Engineer: The target is a DUF4440 domain-containing protein from Alphaproteobacteria.

Target sequence: MDLIERAQAEVINRHDFFVEWFTGRAGEKDMEVSARAFAPDMLMIEPDGKMIRAGEIVGMITAARGKRPADFEIRVELVAARQIGNDIALVTYDEHQVIDGQKTARRSSAVFSADPEAPEGVVWRQLQETWITT

Starting nanobody sequence: QLQLVESGGGLVQAGGSLRLSCTASGFVSIMGWFRQGPGKEREFVASIRSYKGITYYADSVKGRFTISRDNAKNTLYLQMNSLKSEDTAVYYCATNYYLNGALTDPLKVLYWGKGTRVTVSS

Structure prediction before any mutation:
């Protein structure tokens, strides 16, 4: 798979893991694997502008195991992807969630670099999310 | 727009084997096979998630059919062994965008292929 294809697969597979983890269906080994997907210097910007670093990201995900209700859903739609130079992929995707019957949507821009030790061969370098309002 | 193209259908004698392929125009989380026999509704056959390669099978095909995927080629496979006359159907490749299911309900499919015909003769 090329860099863009690996980054797209990483977006999809990581959110698949989030569904399994937040609903309590994934085990600790799955969290250990997923933690390797985040670069040590990763920065996440939430839709409200809050900045979160890689250690906090992993900690928040770990603490949220089983905290979502059974109707928790994620739908991911890949919108765009491009390679920048030899080593960077930029993926834009929409994420729709259902939590307790309440629907939300966000558009995300994510930056990846190649890392053969990562679960999908790429690591998350940066993620910025923006609410999609109807 | 996502496209799914099936191949590998044909005529085969009962007890024989056949391998179906489906190529997707882009990466998707879950892919699966449904089939429609003469005079019947579409029914689930098998599906596979890109996440950990988790597979699901209809009871009628367990032990005889094997689903697999090649994510590098965006290609789904169905190996069908020990074929029976009741396996005669048009086989459809299918997917959707949802990450929280097994893709077993035809009403939740978002994209269908055109189908490939499998005929099992006695």
């Amino acid at each position: 798979m090329d860099l863009i294809e690996r980054a797209q697969a990483e977006v999809i597979n990581r959110h698949d893991f989030f569904v399994e983890w937040f609903t309590g269906r994934a085990g600790e080994k799955d969290m250990e694997v997923s933690a390797r997907a985040f670069a040590p210097d990763m920065l996440m910007i939430e839709p409200d502008g809050k900045m979160i670093r890689a250690g906090e990201i992993v900690g928040m995900i770990t603490a949220a195991r089983g905290k979502r209700p059974a109707d928790f859903e994620i739908r991911v739609e890949l919108v765009a992807a491009r390679q920048i130079g030899n080593d960077i992929a930029l993926v834009t995707y929409d994420e729709h969630q259902v939590i307790d019957g309440q629907k939300t949507a966000r558009r995300s821009s994510a930056v990846f670099s190649a890392d053969p030790e990562a679960p999908e061969g790429v690591v998350w370098r940066q993620l910025q999310e923006t609410w999609i309002t109807t | 727009q996502l496209q799914l193209v099936e191949s590998g259908g044909g005529l085969v004698q009962a007890g024989g084997s056949l391998r179906l392929s489906c190529t997707a125009s882009g990466f998707v989380s879950i892919m699966g096979w449904f089939r429609q026999g003469p005079g019947k509704e579409r029914e689930f056959v098998a599906s596979i998630r890109s996440y950990k390669g988790i597979t699901y099978y209809a009871d009628s095909v367990k032990g005889r059919f094997t689903i697999s995927r090649d994510n590098a080629k965006n290609t789904l496979y169905l190996q069908m062994n020990s074929l029976k006359s009741e396996d005669t159907a048009v086989y459809y490749c299918a997917t959707n965008y949802y990450l929280n299911g097994a893709l077993t309900d035809p009403l939740k499919v978002l994209y269908w292929g055109k189908g490939t015909r499998v005929t099992v003769s006695s």

Analyst: All structures and outcomes here are computed predictions, and none has been checked by experiment.

Engineer: With residues numbered sequentially along each chain, does the binder substitution N100G raise, lower or preserve predicted binding?

Analyst: It raises it greatly. The starting nanobody cannot be placed reliably on the target, whereas this mutant settles into position, with the G100 backbone hydrogen bonding to target D16. Glycine's flexibility may help the loop fit. This becomes the template, the design that further substitutions build on.

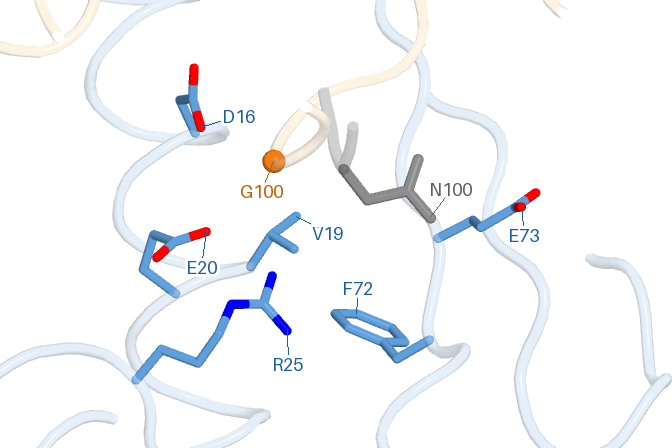
N100G near target D16, E20 and R25, with the old side chain gray, the new residue orange and the target's residues blue. Here and below, any dashes link polar atoms that lie close in one sampled model; a bond that most other predictions lack is treated as absent in the text.

Engineer: Is L99V an upgrade or a downgrade?

Analyst: A predicted upgrade. Valine keeps leucine's packing against target H15, D16 and I74, and its backbone hydrogen bond with I74. It loses contact with target V76, but binder Y97 gains a backbone hydrogen bond there. The shorter side chain may let the loop lie better along the target strand. V99 joins the template.

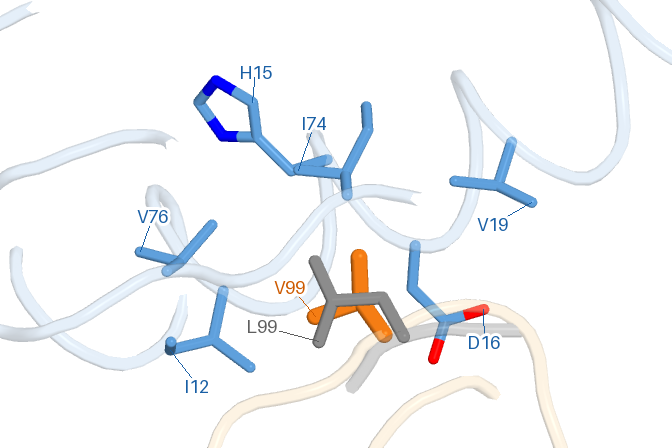
L99V among target H15, D16, I74 and V76.

Engineer: Does binding survive F27Y intact?

Analyst: Yes, it is predicted to stay about the same. Both rings rest against A9 and I12 on a target helix, although tyrosine loses the contact with target M1. The added hydroxyl brings no evident benefit, and the template keeps F27.

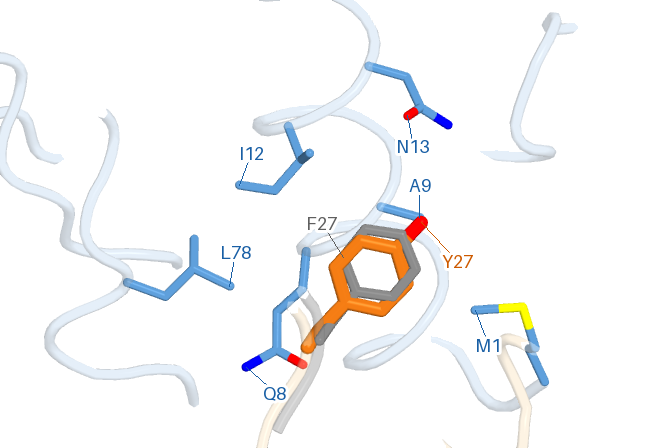
F27Y beside target M1, A9 and I12.

Engineer: Does S50T together with K52Y hurt binding?

Analyst: Yes, it hurts predicted binding badly. In the template, S50 hydrogen bonds to target N13 and K52 forms a salt bridge with target D30. The mutant has no dependable placement. Tyrosine removes the positive charge and threonine may crowd N13, but their effects cannot be separated. Neither is kept.

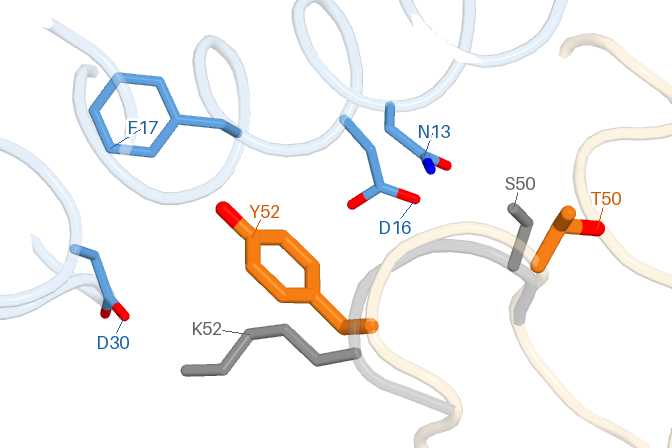
S50T and K52Y laid onto the template's pose, near target N13 and D30.

Engineer: What does G100N with L107E do to binding?

Analyst: It raises it, in the prediction. G100 used its backbone to bond with target D16 and R25. Asparagine hydrogen bonds to both, adds target E20 and packs against V19. Binder Y98 and V99 gain contacts with target E73 and V76 respectively, while binder S29 loses a hydrogen bond to D16. Position 107 makes no lasting contact with either side chain.

The richer polar network is a plausible reason, but neither substitution is isolated. Since removing N100 helped earlier, its value may depend on its surroundings, such as valine at 99. Both substitutions enter the template.

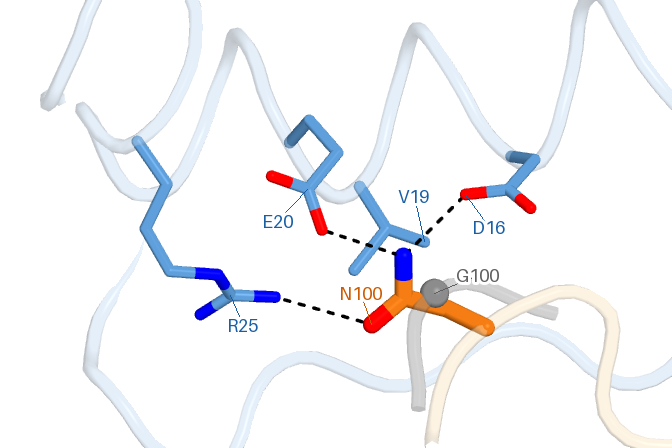
G100N among target D16, V19, E20 and R25.

Engineer: Is the S29Q and V99Y mutant a step up or down?

Analyst: A large predicted step down, with no clear binding position. Binder S29 only grazes target I12 and D16, while V99 nestles between the target's helix and strand. Tyrosine may be too bulky there, though the longer glutamine could also interfere. The template stands.

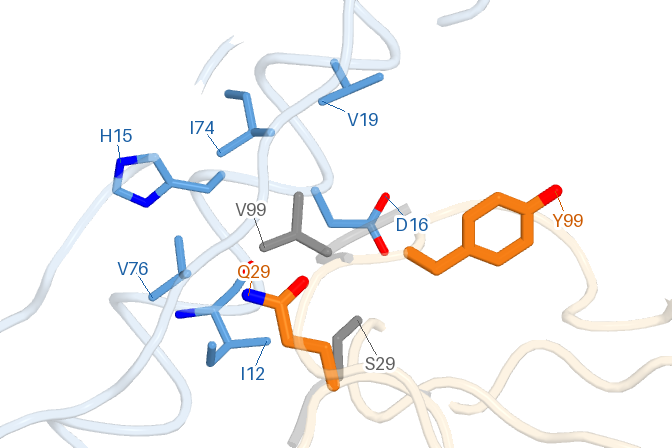
S29Q and V99Y laid onto the template's pose, with target I12, H15, D16 and I74.

Engineer: Does binding come through Y51K and Y98D intact?

Analyst: No, it is predicted to weaken sharply, and the docking becomes uncertain. Binder Y51 packs against target N13, D16 and F17, with a backbone hydrogen bond to N13, and Y98 lies against target E73 and R75. Trading both rings for charged groups probably costs that packing, though either change could dominate. Both are dropped.

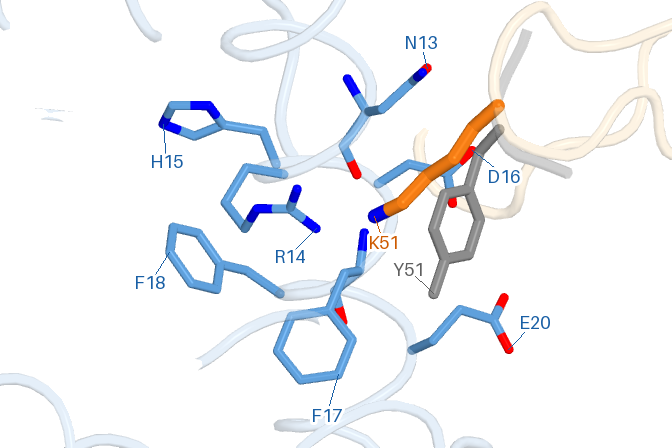
Y51K laid onto the template's pose, near target N13, D16 and F17.

Engineer: Does pairing F27I with Y98D hurt?

Analyst: Yes, modelled binding suffers greatly, and no reliable complex emerges. Isoleucine remains hydrophobic but may not cover target A9 and I12 as F27 does. Aspartate at 98 would replace a ring with a negative charge near target E73. Y98D is common to this mutant and the previous one, which makes it a suspect without proving the case. The template is unchanged.

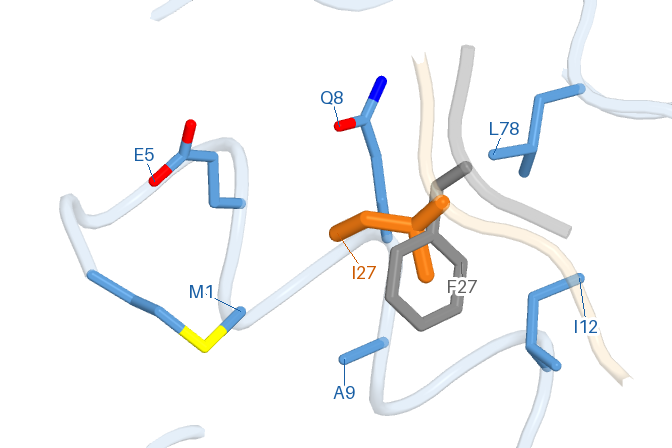
F27I beside target A9 and I12.

Engineer: Do S29V and Y51L together raise, lower or preserve binding?

Analyst: They lower predicted binding steeply, leaving the nanobody without a settled position. Leucine may not reproduce the flat face that Y51 presents to target N13, D16 and F17. Valine adds a branch where S29 lightly brushes target I12 and D16. Either could be responsible, and neither is retained.

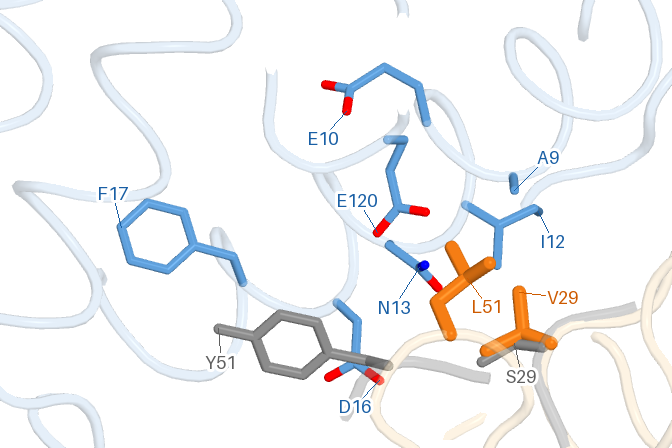
S29V and Y51L laid onto the template's pose, with target I12, N13, D16 and F17.

Engineer: Is Y98N alone an upgrade or a downgrade?

Analyst: A large predicted downgrade. This single change is enough to lose a trustworthy pose. Asparagine is neutral, so charge repulsion is not needed for the loss. More likely, a short polar group cannot replace the ring lying against target E73 and R75, which would also fit both Y98D mutants. Y98 stays.

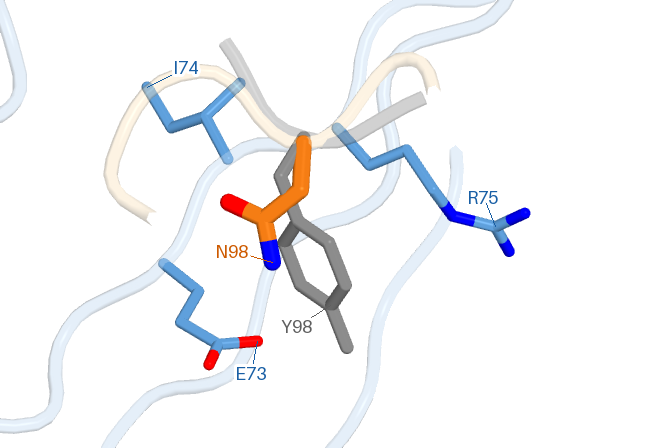
Y98N beside target E73, I74 and R75.

Engineer: Does binding survive K52R with V99A?

Analyst: No, it weakens greatly in the prediction, with no convincing placement. Arginine keeps the charge that K52 pairs with target D30, but changes its reach and shape. Alanine offers less surface than valine to target H15, D16, I74 and V76. The cause is unresolved between these modest changes, and both are set aside.

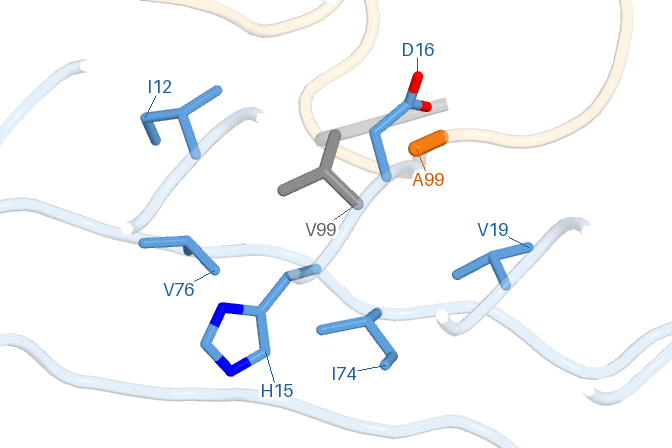
V99A among target H15, D16, I74 and V76.

Engineer: Does L110D hurt binding?

Analyst: No, predicted binding is essentially unchanged. Binder L110 has no consistent target contact, while aspartate forms a salt bridge with target R75. The contacts do not explain why this brings no gain, although exposed charge pairs often barely repay the cost of shedding water. The template keeps L110.

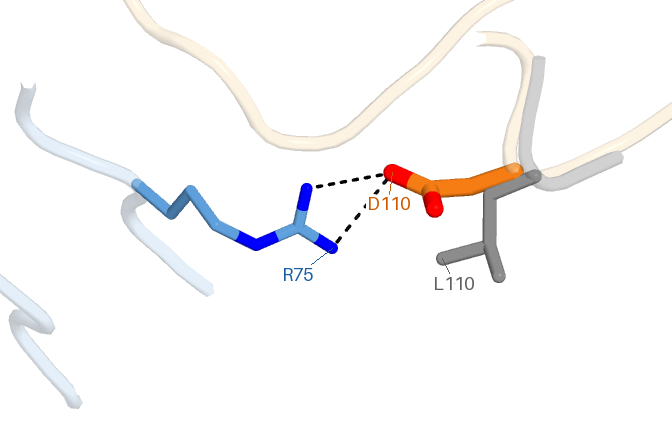
L110D beside target R75.

Engineer: Does V99W raise, lower or preserve binding?

Analyst: It lowers modelled binding drastically, and the pose is no longer well defined. Valine fits against target H15, D16, I74 and V76 while its backbone bonds with I74. Tryptophan probably cannot fit without pushing the two backbones apart. V99 remains.

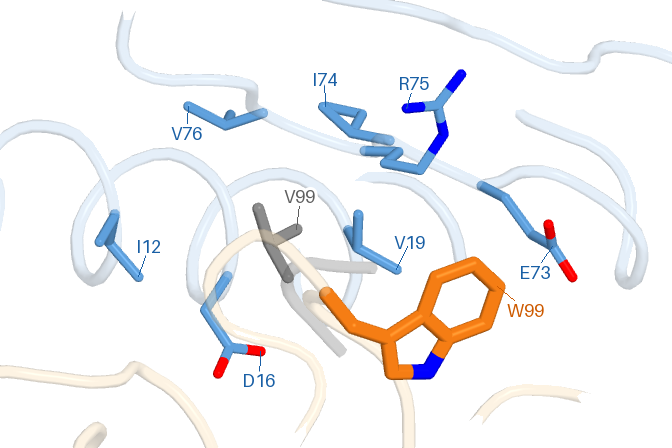
V99W among target D16, I74 and V76.

Engineer: Is V99S with N100G an upgrade or a downgrade?

Analyst: A large predicted downgrade. Serine keeps the backbone bond with target I74 and still touches H15 and I74, but loses D16 and V76. Glycine retains only a backbone bond to target D16, giving up E20, R25 and V19. Binder Y97 gains packing against target R75, apparently too little to offset thinner contacts at both positions. The template holds.

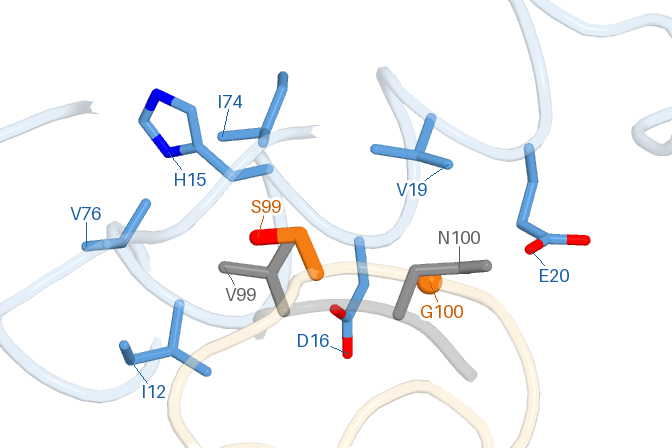
V99S and N100G near target H15, D16, E20 and I74.

Engineer: Does N100K leave binding intact?

Analyst: No, it is expected to weaken severely, and the mutant cannot be placed with confidence. Lysine might seem suited to the acidic target residues D16 and E20, but N100 also bonds to the positive R25. Asparagine both donates and accepts hydrogen bonds, whereas the longer lysine side chain only donates and may repel R25. N100 is kept.

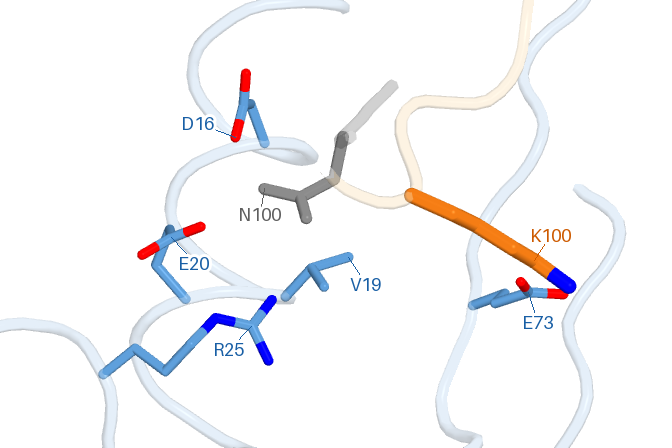
N100K laid onto the template's pose, near target D16, E20 and R25.

Engineer: Does V99A with N100G hurt binding?

Analyst: Yes, predicted binding falls a long way. Alanine keeps the backbone bond with target I74 and touches H15, V19 and I74, but loses valine's contacts with D16 and V76. Glycine again reduces asparagine's network to a backbone bond with target D16. Backbone pairing seems insufficient when both side chains shrink, and the template stays as it is.

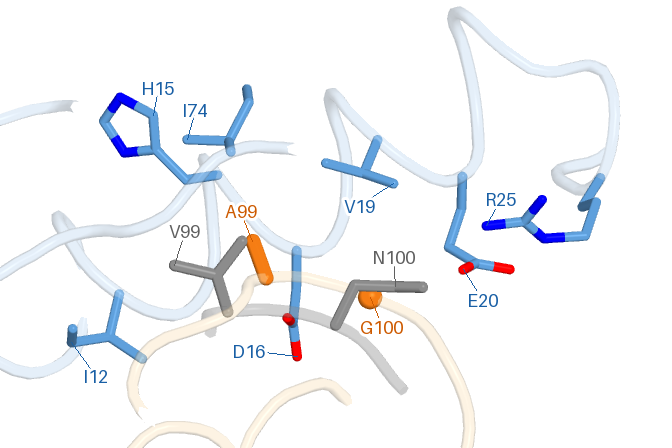
V99A and N100G near target H15, D16, V19 and I74.

Engineer: Which design is best overall?

Analyst: The one carrying L99V and L107E, with position 100 back at its starting asparagine. It has a confidently modelled interface and is predicted to bind far better than the start.

Final sequence: QLQLVESGGGLVQAGGSLRLSCTASGFVSIMGWFRQGPGKEREFVASIRSYKGITYYADSVKGRFTISRDNAKNTLYLQMNSLKSEDTAVYYCATNYYVNGALTDPEKVLYWGKGTRVTVSS

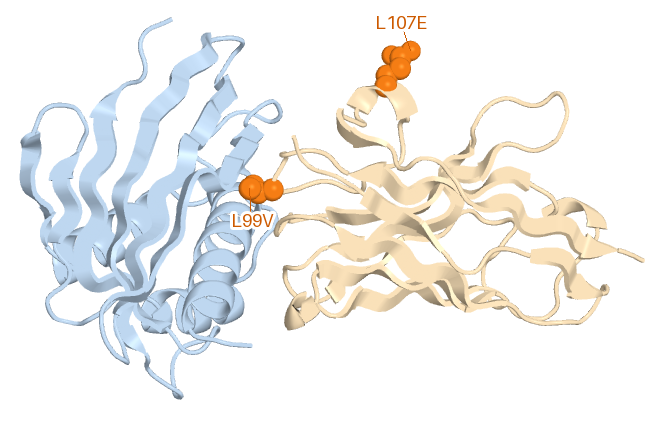
The final complex, with the target pale blue, the binder pale orange and the side chains changed by L99V and L107E as orange spheres.

Engineer: What does this target want from a binder?

Analyst: The predictions favor a loop that pairs with the target strand, backbone to backbone, through binder Y97 to target V76 and binder V99 to target I74. Position 99 suits a compact hydrophobic side chain: valine beats leucine and does far better than tryptophan. Mutants with alanine, serine or tyrosine there also fare poorly, though each carries another substitution. Position 98 favors an aromatic ring against target E73 and R75. With V99 and E107 present, position 100 favors asparagine, linking target D16, E20 and R25.

Along the target helix, the favored design places aromatic F27 against A9 and I12, and Y51 against N13, D16 and F17, while binder S50 hydrogen bonds to N13. Tyrosine also serves at 27. Positive binder residues meet target acids, with R49 pairing with D16 and E20, K52 with D30, and K108 with E73.

The predictions argue against great bulk at 99, a short polar residue at 98, lysine at 100, and shrinking 99 and 100 together. They suggest caution at binder positions 50 to 52, where all the evidence comes from paired substitutions, and show no clear reward for an extra salt bridge from position 110.